Designing a minibinder for an actinomycete endonuclease/exonuclease/phosphatase

How does a small protein grip a surface where positive charge and greasy side chains lie side by side? This site on an endonuclease/exonuclease/phosphatase from Actinomycetes sets a crowd of arginines beside an aromatic loop, and the candidate partner is a helical minibinder of 86 residues. Every structure and outcome here is a computed prediction, with no measured affinity behind it.

Target sequence: MASVRLLSYNVRSLRDDPAAVARVVRAIAPDVVCVQEVPRFWAWRLKRRRLARACGLRVAAGRRACGLAVLAAPHVRRVAREFHLLTPDAGLHRRALAIAVLEAGGVPFIAASTHLDLADAPRLRHVDEILAHLGRARARYRAPVVLAGDVNEDPGGESWKVLTRHFQDAYAAAPAGGELTFSARNPRRRIDAVFTDPSIRITSCGVPIEDETLTADYPKATDHRPLVADVDVGLPETPAAHASALPDRWGEAEGEPHREDREAMPRSPRPGHIASASERVGLDCRKHVT

Starting binder: MKKLFKLLKEYVELHIEFFDDEDELEDKLEKLYEKFEKVFKEDPSITNEDIEKTKKKADSLEEVFDPGQDDGGENLSENLWKILND

Predicted starting complex, target first:
Amino acid sequence: MASVRLLSYNVRSLRDDPAAVARVVRAIAPDVVCVQEVPRFWAWRLKRRRLARACGLRVAAGRRACGLAVLAAPHVRRVAREFHLLTPDAGLHRRALAIAVLEAGGVPFIAASTHLDLADAPRLRHVDEILAHLGRARARYRAPVVLAGDVNEDPGGESWKVLTRHFQDAYAAAPAGGELTFSARNPRRRIDAVFTDPSIRITSCGVPIEDETLTADYPKATDHRPLVADVDVGLPETPAAHASALPDRWGEAEGEPHREDREAMPRSPRPGHIASASERVGLDCRKHVT
Amino acid sequence: MKKLFKLLKEYVELHIEFFDDEDELEDKLEKLYEKFEKVFKEDPSITNEDIEKTKKKADSLEEVFDPGQDDGGENLSENLWKILND
Repeated sequence: MASVRLLSYNVRSLRDDPAAVARVVRAIAPDVVCVQEVPRFWAWRLKRRRLARACGLRVAAGRRACGLAVLAAPHVRRVAREFHLLTPDAGLHRRALAIAVLEAGGVPFIAASTHLDLADAPRLRHVDEILAHLGRARARYRAPVVLAGDVNEDPGGESWKVLTRHFQDAYAAAPAGGELTFSARNPRRRIDAVFTDPSIRITSCGVPIEDETLTADYPKATDHRPLVADVDVGLPETPAAHASALPDRWGEAEGEPHREDREAMPRSPRPGHIASASERVGLDCRKHVT
Repeated sequence: MKKLFKLLKEYVELHIEFFDDEDELEDKLEKLYEKFEKVFKEDPSITNEDIEKTKKKADSLEEVFDPGQDDGGENLSENLWKILND
């Protein structure tokens, strides 16, 4: 098991205060951020990279289309990435799914960012497409899935119901802090979510509301509040090469090809994970400003 | 304007050369964006209209690159050069 802190955050194209976005992210100290509404126009790659650096993170997945990204902390390894454009609907914004295949403390997991349509019928069709893409990724990478993003629907909606037939709704499973994610200044709706495969243990999920310095930044940063989930991702599938390069029988030794001349060693299943990343890092969020 | 067209030409060349190496493309483009920003800020011969035209051209190039990433590179180069020269 590896402990992972995820953040879902719609950043409104960084139109408001990008420094406040970075302060919020650093104060939360997430391992992974699923971002929506990343800038898409002039210098979008630079703006995305600058955002990631300001947050102390690296870009793990995402393309220009649809403004989606997955950011990850330096200790989280990117194994692979995918990007899927969803079927277009005439007159509506194009939608997509950004997938990062990640590894924390030797444990693989999938983090995916999406931003669903305002209209009910396209949103429902897109959920079916998203489930299919995630199902294929789960099978291919043998890793449990976390899907996070701006659902643009309250939990009673049809698309939300379809998602919860396949995933746990992290807030519903382990509520902590605030429930409501929109708007940032005057929250009245829960339209952002973290969904997880059933095998993922959810420790807590919600909007951090106890630190007034942090919450004062929410309306400065963007029009959504940050949704945080602390989860334990499962054990790796049975390690294929745990005894890998050494068919060390009891061999005495000796045996066989102890010739670890060059062990193309599979990564050791040692935990290098951040077991206690749930606490805010006070040093980071209080750096001098100006 | 010749400085900005030269930078847009480099922008196209980088997209063609690094079509299948997104990480290297991003590293190269970060440096190129800094060159654009410096010219926008510091060259007195560059007007606000020049800046806006340049940004619009780059956005049009990105629209072609973004969808074309799924189709492979043969038509990508031709399409990028066409947009640059429009």

Each mutant is made from, and compared with, the best design so far, called the incumbent. All substitutions are in the binder, and every arginine named belongs to the target.

After Y33V+D59F+E63G, how well does the binder bind? Probably far less well, and no reliable bound arrangement emerges. In the incumbent, Y33 rests against target W42, A43 and L46, D59 meets target F41 and hydrogen-bonds to the W42 backbone, and E63 pairs with R64. The new residues give up an aromatic ring, a hydrogen-bond acceptor and negative charge, any of which could matter.

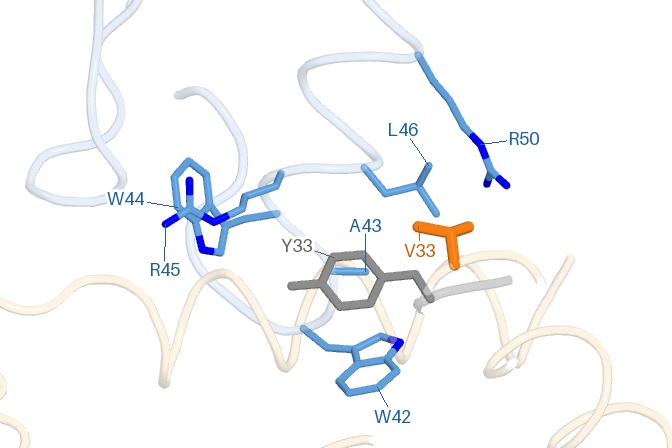
Y33V on the earlier pose, with the old side chain gray, the new one orange and target residues, including W42, A43 and L46, blue. Throughout, dashed lines are the polar contacts of just the one model drawn; the text follows the consensus of the predictions, so the two can differ.

Would you expect E30Q to help the binder engage the target? No, it should hinder engagement severely, leaving the binder's placement uncertain. Binder E30, on helix 2, lies against target L46 and forms salt bridges with R49 and R53. Glutamine is nearly the same size but neutral, so the charge is probably what counts.

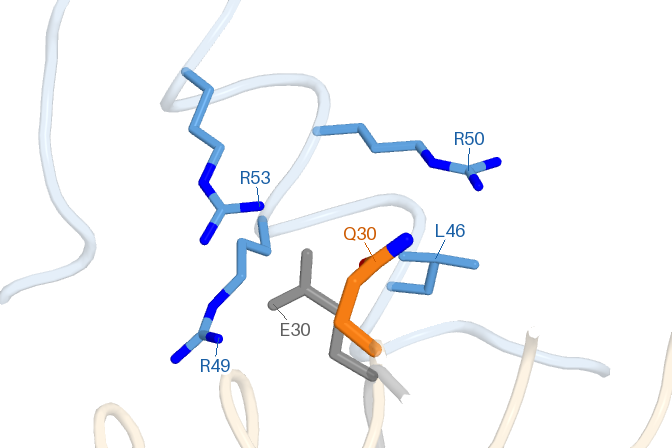
E30Q on the earlier pose, beside target L46, R49, R50 and R53.

In which direction does D59N+F65Y+D66E shift affinity? Downward; affinity likely drops. Binder N59 still meets target F41 but loses the backbone hydrogen bond, while Y65 only grazes R45, as phenylalanine does. In the binder's loop, D66 holds target R64 and the A65 backbone, whereas the longer E66 merely brushes them. A new salt bridge from binder E22 to R48 apparently cannot compensate.

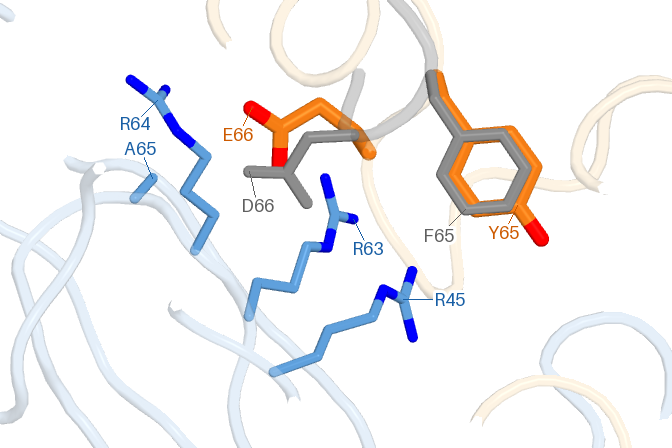
D66E and F65Y, with the old binder laid onto the new pose, near target R45, R63, R64 and A65.

Would Y33G+E37K+F65D be worth keeping? No, predicted binding declines sharply, and no dependable complex forms. Glycine strips away the ring that covers target W42 and may loosen helix 2, while lysine puts a positive charge where binder E37 pairs with R50. F65D also removes a ring from helix 3, so the blame cannot be assigned.

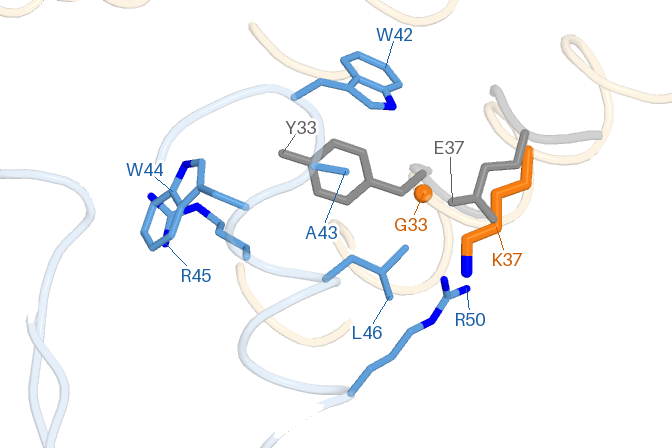
Y33G and E37K on the earlier pose, near target W42, A43, L46 and R50.

How well does the binder bind after Q69E? Probably about as well as before, so the incumbent stays. Neither side chain at this loop position makes lasting contact with the target, although binder E26 loses its packing against R49. Extra negative charge seems to offer little without a partner.

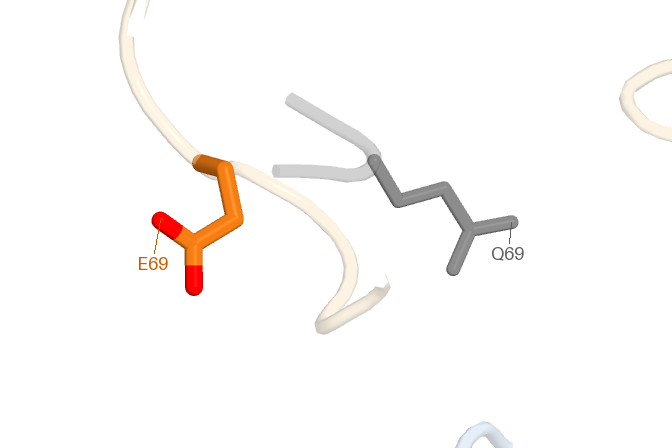
Q69E, with the old binder laid onto the new pose and no target residue close enough to draw.

Should D27E+E63W+D66V help engagement? No, it should hinder it greatly, and the binder finds no convincing position. In the incumbent, D27 pairs with R49, and E63 and D66 both pair with R64. Replacing the acids around R64 with hydrophobic residues is a plausible cause, though the longer side chain at binder position 27 may contribute.

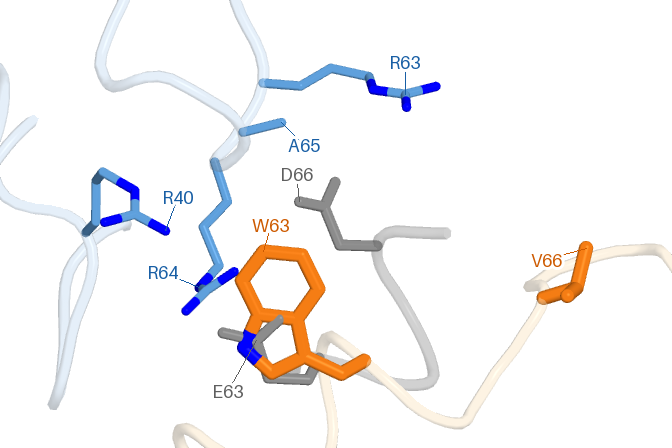
D66V and E63W on the earlier pose, near target R40, R63, R64 and A65.

Which way does D23Q+D59F+D66Q move affinity? It likely drops a long way. Binder D23 bridges to R78 and R81, but Q23 only skims R49. Binder F59 leans on target F41 and R64 without the backbone hydrogen bond, and Q66 scarcely reaches target R64 and A65. Binder E22 and E26 find additional arginine partners, which seemingly fail to replace the lost polar contacts.

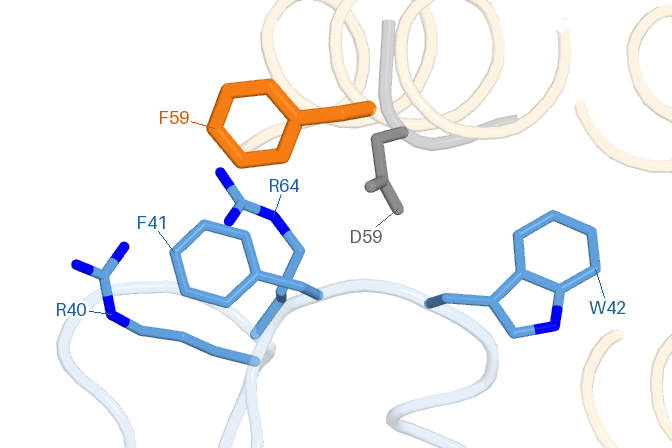
D59F among target R40, F41, W42 and R64.

Is E37L+F40L+D66E worth adopting? No, binding is expected to fall steeply, with no trustworthy placement of the binder. E37L removes the charge facing R50, F40L takes an aromatic ring away from target W42, and D66E lengthens the acid that meets R64. Their separate effects remain unknown.

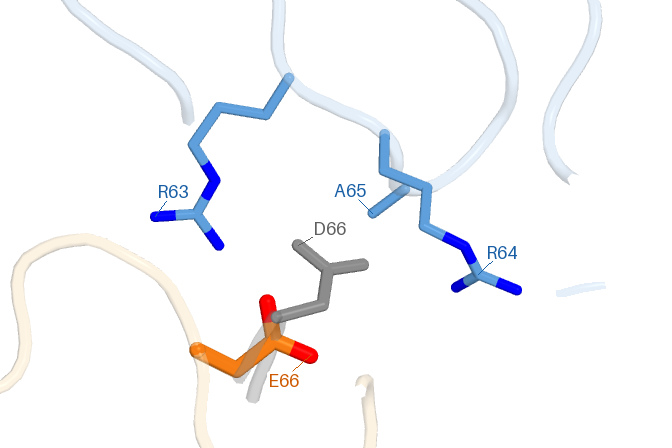
D66E on the earlier pose, beside target R63, R64 and A65.

With D59M alone, how well does the binder bind? Probably much less well, and its docking becomes uncertain. Methionine could offer target F41 a hydrophobic surface, but it is a poor substitute for aspartate in accepting a hydrogen bond from the W42 backbone. That bond from helix 3 therefore looks important, consistent with the mutants carrying asparagine or phenylalanine here.

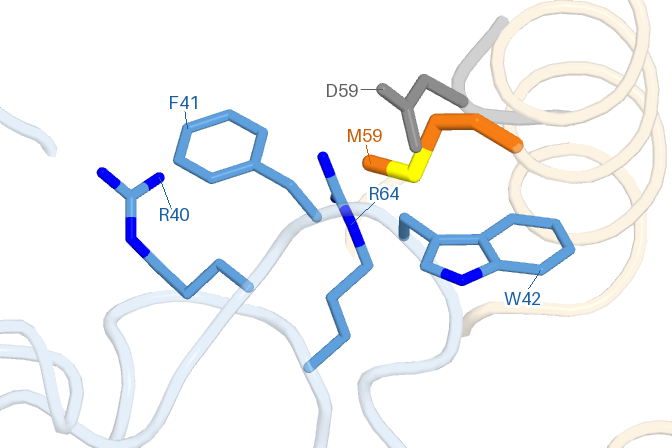
D59M among target R40, F41, W42 and R64.

Would you expect D23I+L25I+F40L to aid engagement? No, it should impair it badly, leaving no credible bound arrangement. The mutant gives up the acid facing R78 and R81 and a ring against target W42. Binder L25 only grazes R45, but the two β-branched isoleucines may also unsettle helix 2.

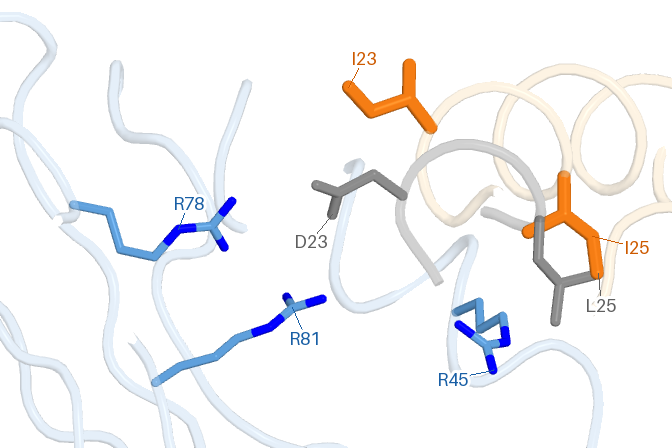
D23I and L25I near target R45, R78 and R81.

In which direction does F65Y alone shift affinity? Upward; affinity likely rises, and this mutant becomes the incumbent. Tyrosine adds a hydroxyl on helix 3, yet either ring only brushes R45, and binder D66 loses its salt bridge to R64, so the contacts do not explain the gain. The result does suggest that D59N, D66E or both account for the earlier decline with D59N+F65Y+D66E.

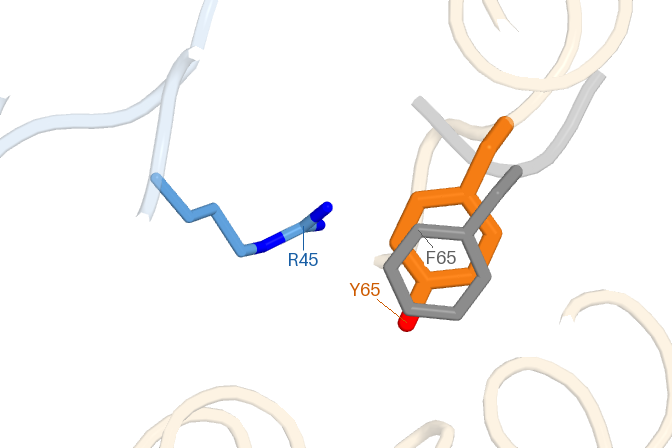
F65Y beside target R45.

If E26D were added, would it be worth keeping? No, predicted binding declines. In the incumbent, E26 on helix 2 lies against R45 and bridges to R48 and R49. Aspartate, one methylene shorter, bridges to R45 and merely rests against R49. The binder shifts, and R81 passes from binder D23 to E22, so the cost may lie in this rearrangement.

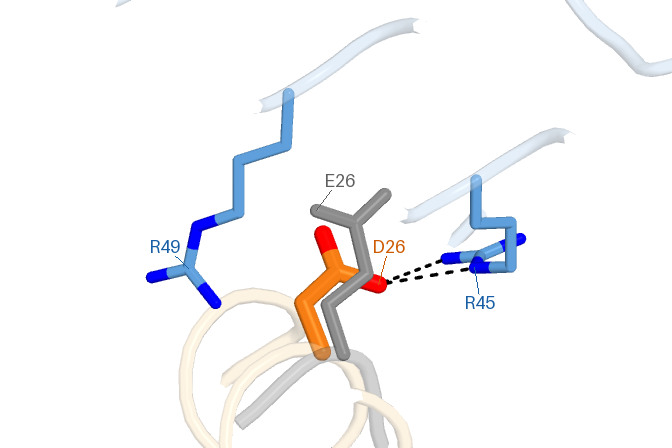
E26D, with the old binder laid onto the new pose, near target R45 and R49.

After E26D+V64A+D70W, how well does the binder bind? Probably better, and all three substitutions join F65Y in the incumbent. Binder D26 now bridges to R45 and R48, while position 64 on helix 3 and position 70 in the loop make no persistent target contact before or after. Elsewhere in the binder, E22 gains R63, L25 settles against R45 and D66 regains R64, while E62 and E63 lose their bridges to R45 and R64 respectively. Since E26D alone is unfavorable, V64A, D70W or both presumably help indirectly.

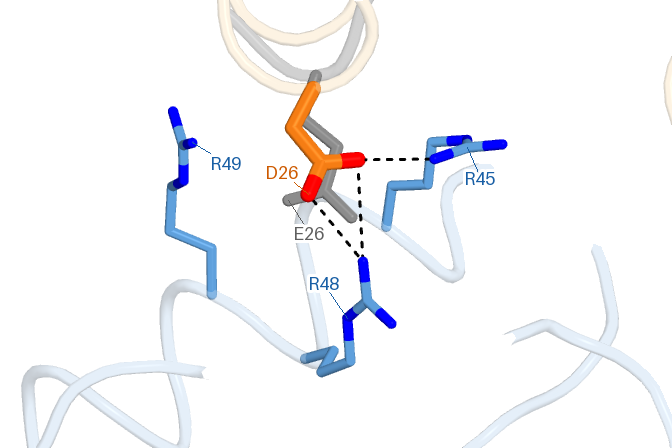
E26D beside target R45, R48 and R49.

Would S60N+P67D+K82D help the binder engage? No, it should hinder engagement. Binder P67, in the loop, nestles against target R63 and F83, whereas D67 pairs with R94. The binder shifts, bringing its W70 onto target L85 and L86 and its E63 back to R64. Losing proline's packing and rigidity may outweigh these gains, though S60N and K82D, on helices 3 and 4, could matter despite lacking stable target contacts.

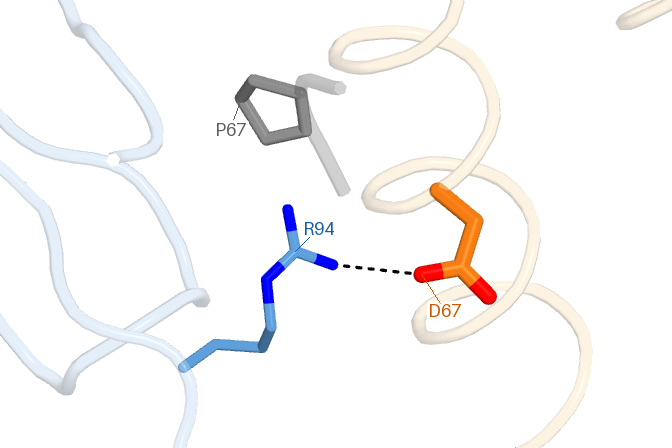
P67D, with the old binder laid onto the new pose, beside target R94.

Which way does Y11L move affinity? It likely drops a great deal. Neither residue at this helix 1 position holds onto the target, yet the binder shifts. Its E22 loses R63, D23 loses R81 and L25 leaves R45, while D26, E30 and E62 gain contacts with R49, R50 and R45 respectively. The tyrosine may support the fold that presents the binding helices.

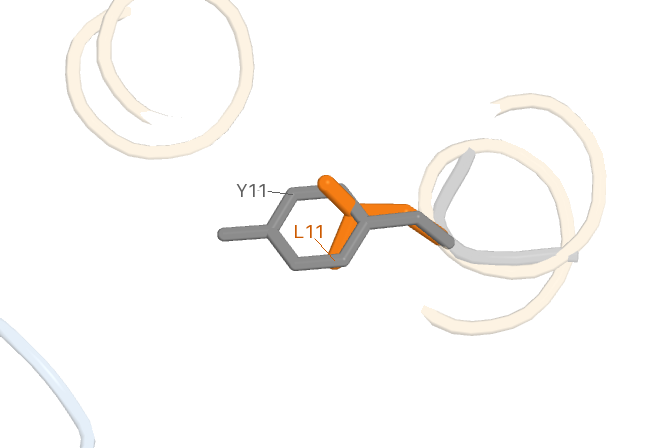
Y11L, with the old binder laid onto the new pose and no target residue close enough to draw.

The best design overall carries E26D+V64A+F65Y+D70W. It is predicted to bind far better than the starting binder, and its interface is modelled with confidence.

Final binder: MKKLFKLLKEYVELHIEFFDDEDELDDKLEKLYEKFEKVFKEDPSITNEDIEKTKKKADSLEEAYDPGQWDGGENLSENLWKILND

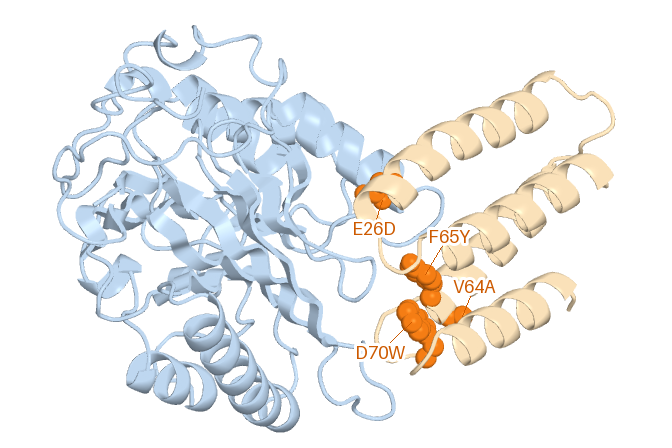
The whole final complex, with the target pale blue, the binder pale orange and side chains that differ from the start as orange spheres.

The predictions favor a binder that places acids directly opposite this target's arginines. Along helix 2, E22 meets R45 and R63, D23 meets R78 and R81, D26 meets R45 and R48, and D27 meets R49. The clearest case for charge is binder E30, facing R49 and R53. At binder position 26, aspartate is favored over glutamate only in company with V64A+D70W.

For the target's aromatic loop, the predictions favor rings at binder Y33, F36 and F40, which surround target W42 together with binder K55 and A58. They also favor hydrogen-bond acceptors, with binder D59 at the target's W42 backbone and binder E62 at its W44. In the binder's loop, the short acid D66 meets R64, and P67 covers target R63 and F83. Tyrosine is preferred at binder positions 11 and 65 despite little or no direct contact. The changes to avoid are neutralizing paired acids, trading the backbone hydrogen bond for hydrophobic bulk and, judging only from combined substitutions, shrinking the rings around target W42.